Biochemist: The target is a transcriptional regulator protein from Hyphomicrobiales: MALETTRFDIQNYIKTHEDQTGYLDAVLEDGDPALIAAAIGDIARARGASQFAKDSGLSRETIYKVFRPGGNPTLDTIAKAVKVLGLRLSLAPASNSTKGPI

The starting nanobody, numbered sequentially along its chain, is: QVQLQESGGGLVQPGSSLRLSCAASGFTGKLYYDHWVRQAPGKGPEWVSIINTSLNIINYATSVKGRFSISRDNPSKTLYLQMNSLRPEDSAVYYCARDRTSYFDLDNFDSFDYRGQGTQVTVSS

Computed backbone of the complex, before any changes:
Amino acid sequence: MALETTRFDIQNYIKTHEDQTGYLDAVLEDGDPALIAAAIGDIARARGASQFAKDSGLSRETIYKVFRPGGNPTLDTIAKAVKVLGLRLSLAPASNSTKGPI
Amino acid sequence: QVQLQESGGGLVQPGSSLRLSCAASGFTGKLYYDHWVRQAPGKGPEWVSIINTSLNIINYATSVKGRFSISRDNPSKTLYLQMNSLRPEDSAVYYCARDRTSYFDLDNFDSFDYRGQGTQVTVSS
């Protein structure tokens, strides 16, 4: 019998809304735009890509194209996506601050 | 300029313990998935364990659950694999690897930009 090779998939760790927002928060703390784009795509998949497209007003094609590693979503596209998640865009001090991000 | 360096391998008897270390340097991001992957002679790579402390992720291959423990010391930037109750089938070269993608598949392990050179573990009587 071939040994089953376990592989990592973020989908197993972002099944609830709380896990999804925690994931996005950790990615935003890192600050890499490519990770941010990919994380939104991961969350869209976890919620159902067709339903996420419907709720955001984005096409499924747009979601797959821009919310991936190396994607470059527009500000409008990001705003539509995060609104579905119950979030709004805001700015905070950079993560290097010894005072924290308040 | 980024570098991963494994250490702590050796020749041990069945039932023994070893602790592997992986020192990371030159990395500037904050969110990484750290893996242990092993490869026995003449076999393909086998995923062993993952840790991501930012997301509270720790997991293991079924073949090592309950015997191996992954941890990371963030101040020293060192990844560890505590291997207990070692068996002959655990004999392999052990690699640490670091990834930023949210999905890991062994099919692309040879193309990882961030992996060490490996440390040999041999379990033999």

Structural biologist: Every structure and outcome here is computed, with no measured affinity behind it.

Biochemist: What do p.Thr101Met, p.Ser102Val and p.Tyr103Trp do in the binder's CDR3?

Structural biologist: Predicted affinity falls sharply, and no reliable pose emerges. Originally, Ser102 hydrogen-bonds to target Asp42, and Tyr103 to target Arg7. Valine lacks serine's hydroxyl, which may matter, but the three swaps can't be separated.

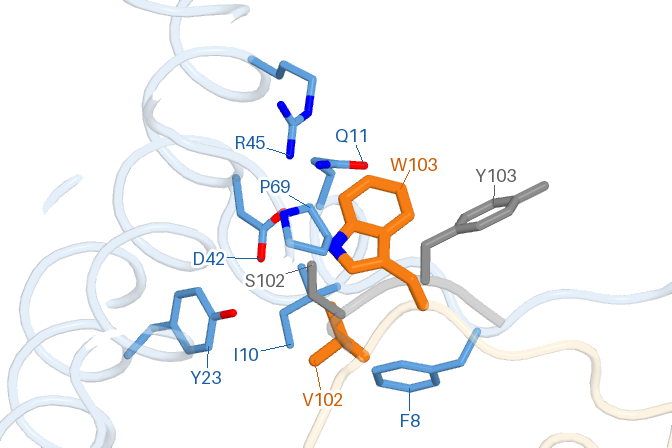
Swaps p.Ser102Val and p.Tyr103Trp, with old side chains gray, new ones orange, and target residues including Ile10 and Asp42 blue. These views use one predicted model apiece and draw its polar contacts as dashes; the description keeps to bonds found in a majority of the models.

Biochemist: How about p.Lys30Arg in CDR1 with p.Ser54Phe in CDR2?

Structural biologist: This variant ranks lower than the start. Arg30 forms salt bridges with target Asp25 and Glu29, and Phe54 rests on target Ala26. However, the binder shifts, losing hydrogen bonds to target Asp30 and Tyr13, which may outweigh those gains.

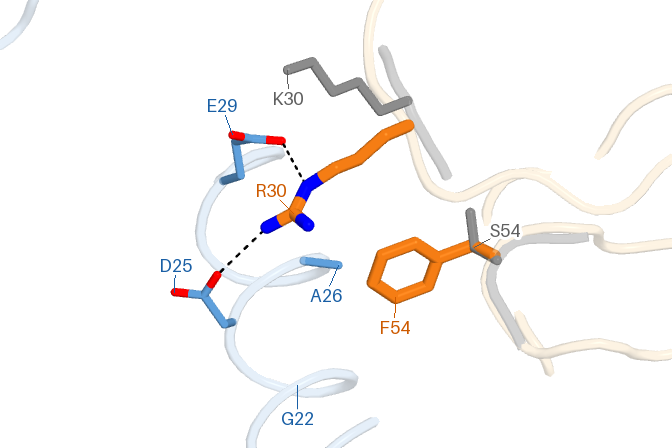
Swaps p.Lys30Arg and p.Ser54Phe near target Asp25, Ala26 and Glu29, with the old binder overlaid on the new pose.

Biochemist: And p.Gly29Arg in CDR1 with p.Asn52Asp in CDR2?

Structural biologist: By the model, it is much less likely to bind. Gly29 only grazes target Asp30 and Asn52 has no stable partner, so with no dependable pose for the variant, the contacts leave this unexplained.

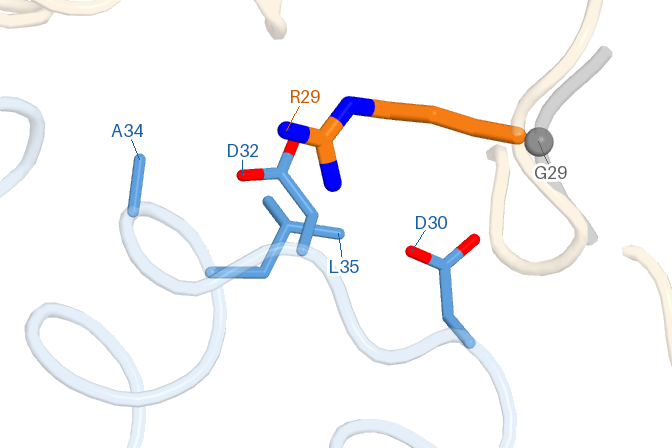
Swap p.Gly29Arg near target Asp30 and Asp32, overlaid on the earlier pose.

Biochemist: Suppose p.Gly29Arg comes with p.Ser54Leu and, in CDR3, p.Arg100Leu?

Structural biologist: The predicted effect is negative. Arg29 pairs with target Asp30 and Leu54 meets target Ala26, but Arg100's salt bridges to target Asp30 and Asp32 disappear. An uncharged leucine probably suits that acidic patch poorly.

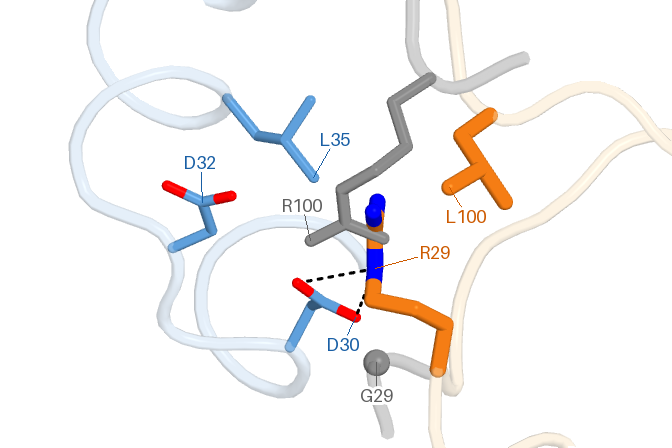
Swaps p.Arg100Leu and p.Gly29Arg beside target Asp30, Asp32 and Leu35.

Biochemist: What about p.Ile57Phe in CDR2 and p.Phe104Leu in CDR3?

Structural biologist: The variant ranks far lower and can't be placed reliably. Ile57 normally lies against target Phe8 and Tyr13, where a ring might crowd. Phe104 bonds to target Phe8 through its backbone, which leucine could in principle preserve.

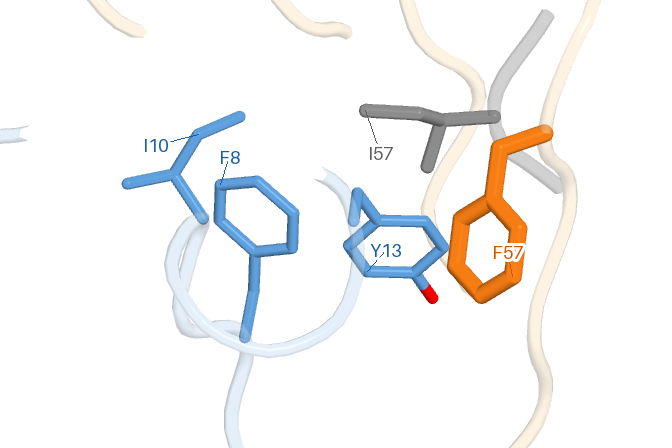
Swap p.Ile57Phe near target Phe8 and Tyr13, overlaid on the earlier pose.

Biochemist: How do p.Ser54Lys and p.Tyr103Arg fare?

Structural biologist: Predicted affinity rises, making this the current lead. Where serine only brushes target Ala26, Lys54 packs against it and forms a salt bridge with target Glu29. Position 103 trades target Arg7 and Asp9 for packing and a hydrogen bond at Thr6, and binder Phe104 gains a backbone bond to target Arg7. Either swap could be responsible.

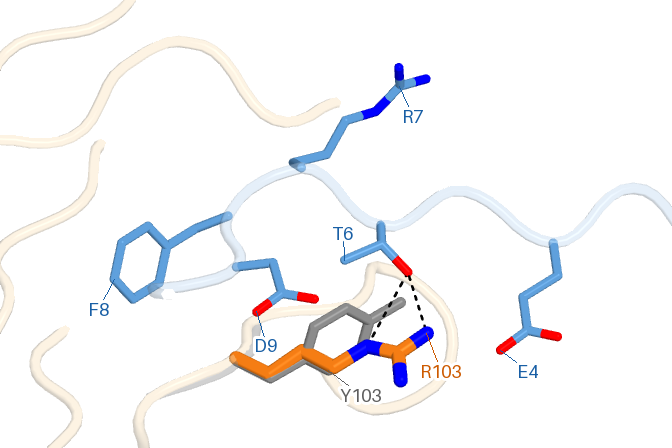
Swap p.Tyr103Arg beside target Thr6, Arg7 and Asp9.

Biochemist: On that lead, what do p.Gly29His and p.Leu31Phe in CDR1 do with p.Asp107Asn in CDR3?

Structural biologist: Their predicted effect is strongly negative, with no trustworthy pose. In the lead, Leu31 sits against target Ala26, Val27 and Asp30, while Asp107 has no lasting contact. Enlarging two nearby CDR1 residues might disturb that fit.

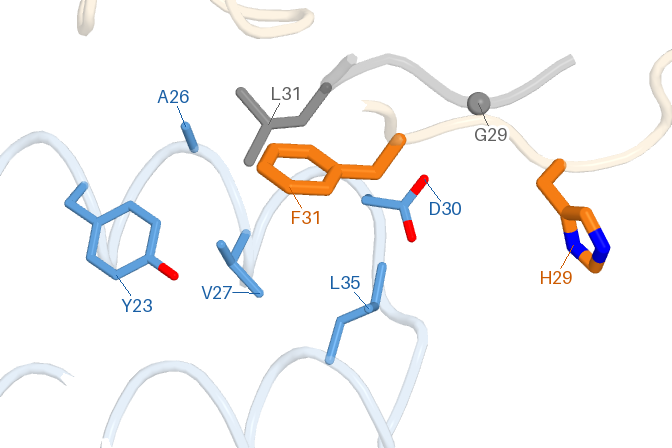
Swaps p.Leu31Phe and p.Gly29His near target Ala26, Val27 and Asp30.

Biochemist: And p.Ile57Gln with p.Arg100Ile?

Structural biologist: That ranks far lower, and its placement is uncertain. Plausibly, both swaps mismatch their surroundings: polar glutamine replaces a hydrophobic contact with target Phe8 and Tyr13, while isoleucine removes the charge facing target Asp30 and Asp32.

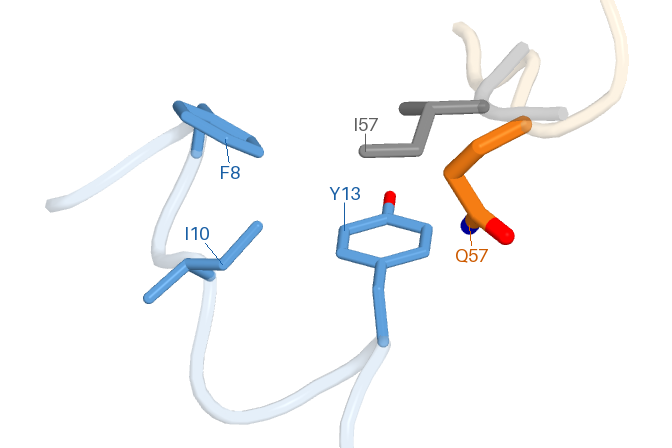
Swap p.Ile57Gln near target Phe8 and Tyr13, overlaid on the earlier pose.

Biochemist: What if p.Leu31Phe and p.Asp107Asn come with p.Thr101Asp?

Structural biologist: This ranks higher and becomes the current lead. Phe31 keeps leucine's contacts and also reaches target Tyr23 and Leu35, apparently covering the hydrophobic helical surface more fully. Asp101 and Asn107 only skim the target, and Lys54 leaves target Ala26. The ring is a plausible contributor, though not isolated. The earlier variant sharing two of these swaps presumably suffers from having His29 or lacking Asp101.

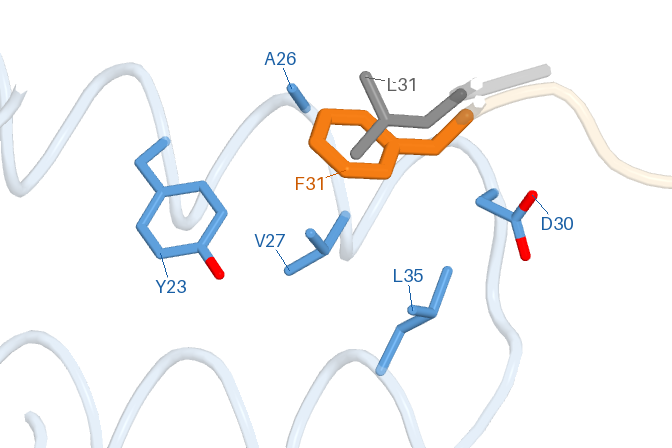
Swap p.Leu31Phe among target Tyr23, Ala26, Val27, Asp30 and Leu35.

Biochemist: How does p.Gly29His do with the CDR2 swaps p.Thr53Asp and p.Asn56Gly?

Structural biologist: Predicted affinity falls. His29 hydrogen-bonds to target Asp30, but binder Lys30 loses packing and Lys54 loses its salt bridge to target Glu29, seemingly a poor trade. Positions 53 and 56 make no stable contact before or after.

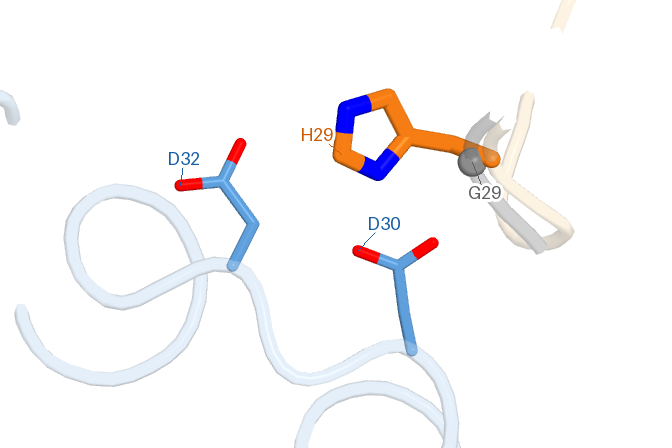
Swap p.Gly29His beside target Asp30 and Asp32.

Biochemist: What about p.Lys30Arg with p.Phe104Val?

Structural biologist: The model finds it more likely to bind, so both swaps join the current lead. Arg30 retains lysine's contacts with target Glu29 and Asp30 and reaches Lys99 and Gly100 in the target's tail, hydrogen-bonding to the Lys99 backbone. Binder Gly29 and framework Arg72 gain bonds to the backbone of target Ile102. Val104 holds target Phe8 as phenylalanine does. Arginine's broad, hydrogen-donating tip may help secure the tail, though its earlier pairing with Phe54 suggests that context matters.

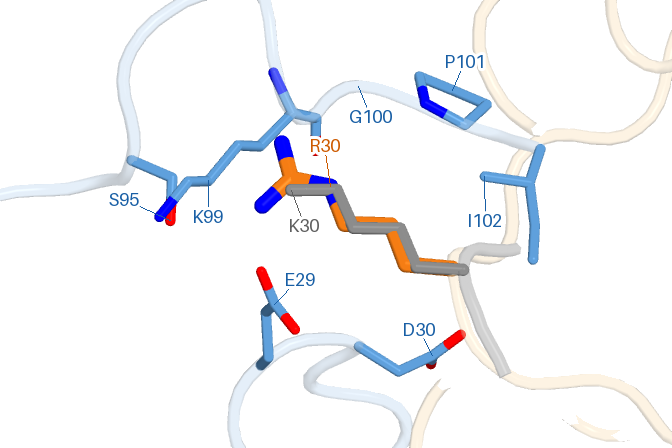
Swap p.Lys30Arg with target Glu29, Asp30, Lys99 and Gly100.

Biochemist: And p.Phe27Ile and p.Tyr32Leu in CDR1, plus p.Asp105Gly in CDR3?

Structural biologist: Predicted affinity falls steeply, with no convincing pose. All three original residues touch the target only lightly, so direct contacts don't explain it. They may support the loops' shapes.

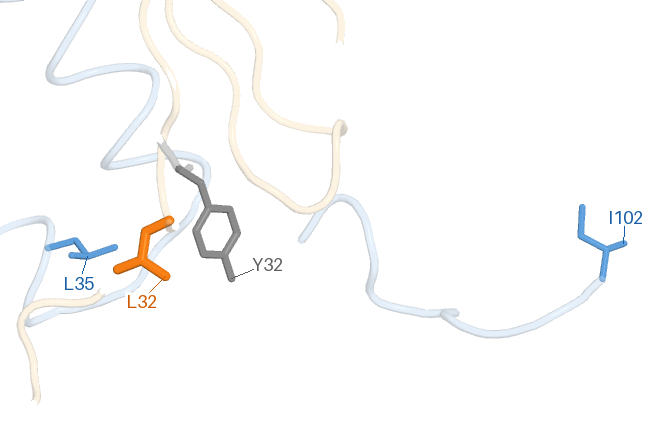
Swap p.Tyr32Leu near target Leu35 and Ile102.

Biochemist: What happens when p.Tyr32Leu accompanies p.Asp101Ile?

Structural biologist: The variant ranks far lower. Leu32 loses tyrosine's faint contact with target Ile102, while position 101 still grazes target Phe8. Binder Gly29 and Arg30 lose their hydrogen bonds to the tail, suggesting an indirect disturbance of CDR1.

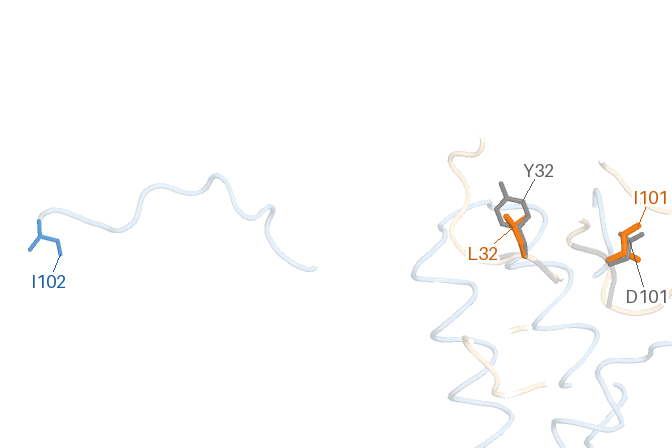
Swaps p.Asp101Ile and p.Tyr32Leu with target Ile102.

Biochemist: How about p.Phe31Met and p.Tyr33Trp in CDR1?

Structural biologist: The predicted effect is negative. Met31 gives up the ring's packing against target Tyr23, Asp30 and Leu35. Trp33 keeps target Phe8 and adds Ile10, but binder Ser102 loses its hydrogen bonds to target Ile10 and Asp42. A new salt bridge from Arg103 to target Asp42 apparently doesn't compensate.

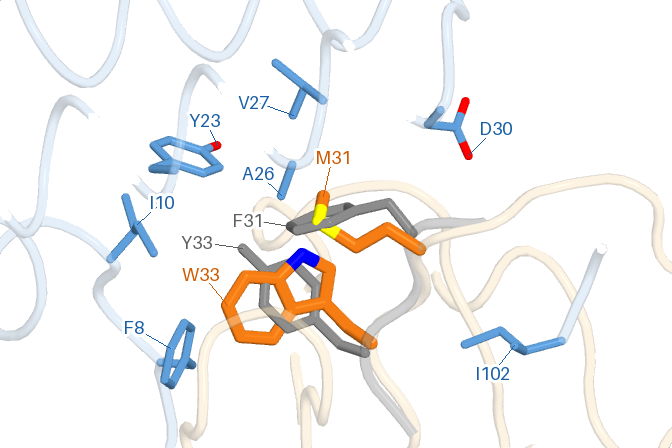
Swaps p.Phe31Met and p.Tyr33Trp near target Phe8, Ile10, Tyr23 and Val27.

Biochemist: What do p.Ile50Arg in CDR2 and p.Ser102Thr do?

Structural biologist: Binding becomes much less likely, by the model, and no pose is reliable. Arginine puts a charge where Ile50 meets target Phe8. Threonine keeps the hydroxyl, but its extra methyl might crowd target Ile10. Either could hurt.

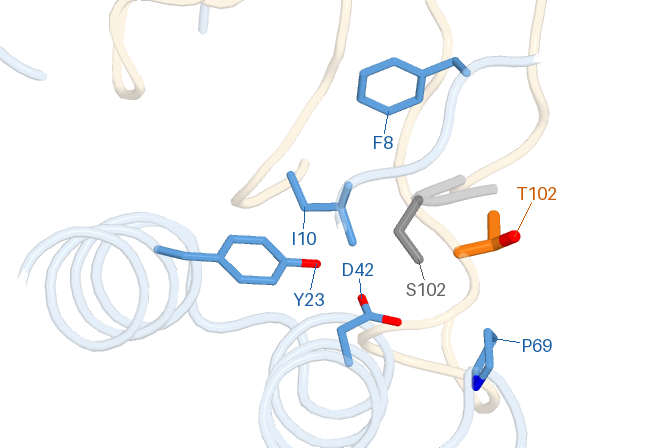
Swap p.Ser102Thr near target Ile10 and Asp42, overlaid on the earlier pose.

Biochemist: And p.Gly29Ser with p.Phe31Tyr?

Structural biologist: That ranks far lower. Ser29 exchanges glycine's backbone bond to target Ile102 for a hydrogen bond to target Asp30, and Arg30 loses tail contacts. Tyr31 loses target Tyr23 and the backbone bond to target Asp30, perhaps because its hydroxyl fits the hydrophobic patch poorly.

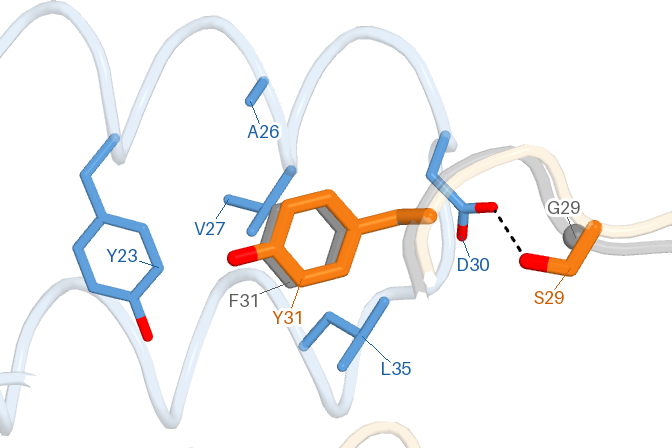
Swaps p.Phe31Tyr and p.Gly29Ser near target Tyr23, Asp30 and Leu35.

Biochemist: Which design is best overall?

Structural biologist: The current lead, which ranks far higher than the start and has a confidently predicted interface. It carries p.Lys30Arg, p.Leu31Phe, p.Ser54Lys, p.Thr101Asp, p.Tyr103Arg, p.Phe104Val and p.Asp107Asn: QVQLQESGGGLVQPGSSLRLSCAASGFTGRFYYDHWVRQAPGKGPEWVSIINTKLNIINYATSVKGRFSISRDNPSKTLYLQMNSLRPEDSAVYYCARDRDSRVDLNNFDSFDYRGQGTQVTVSS

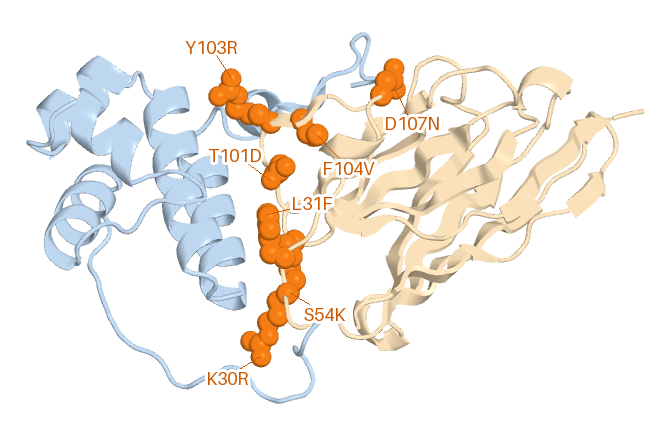
The final complex, with the target pale blue, the binder pale orange and side chains that differ from the start as orange spheres.

Biochemist: So what does this target want from a binder?

Structural biologist: The predictions favor Phe31 on the target's hydrophobic helical patch, surrounded by positive charges: Lys54 for target Glu29, Arg100 for target Asp30 and Asp32, and Arg30 reaching the tail. They also favor aromatic or aliphatic side chains at binder positions 33, 50 and 57, against target Phe8 and Tyr13. In CDR3, Ser102, Val104 and Leu106 pair backbones with target Ile10, Phe8 and Thr6, and the small serine also bonds to target Asp42. Arg103 is less clearly suited, ending up near the like charges of target Arg7 and Arg45.

Variants that replace binder Gly29, Tyr32, Ile57, Arg100 or Ser102 consistently rank lower, although none of those swaps appears alone. The predictions argue for preserving these residues, and against gaining a new contact at the cost of established hydrogen bonds and salt bridges.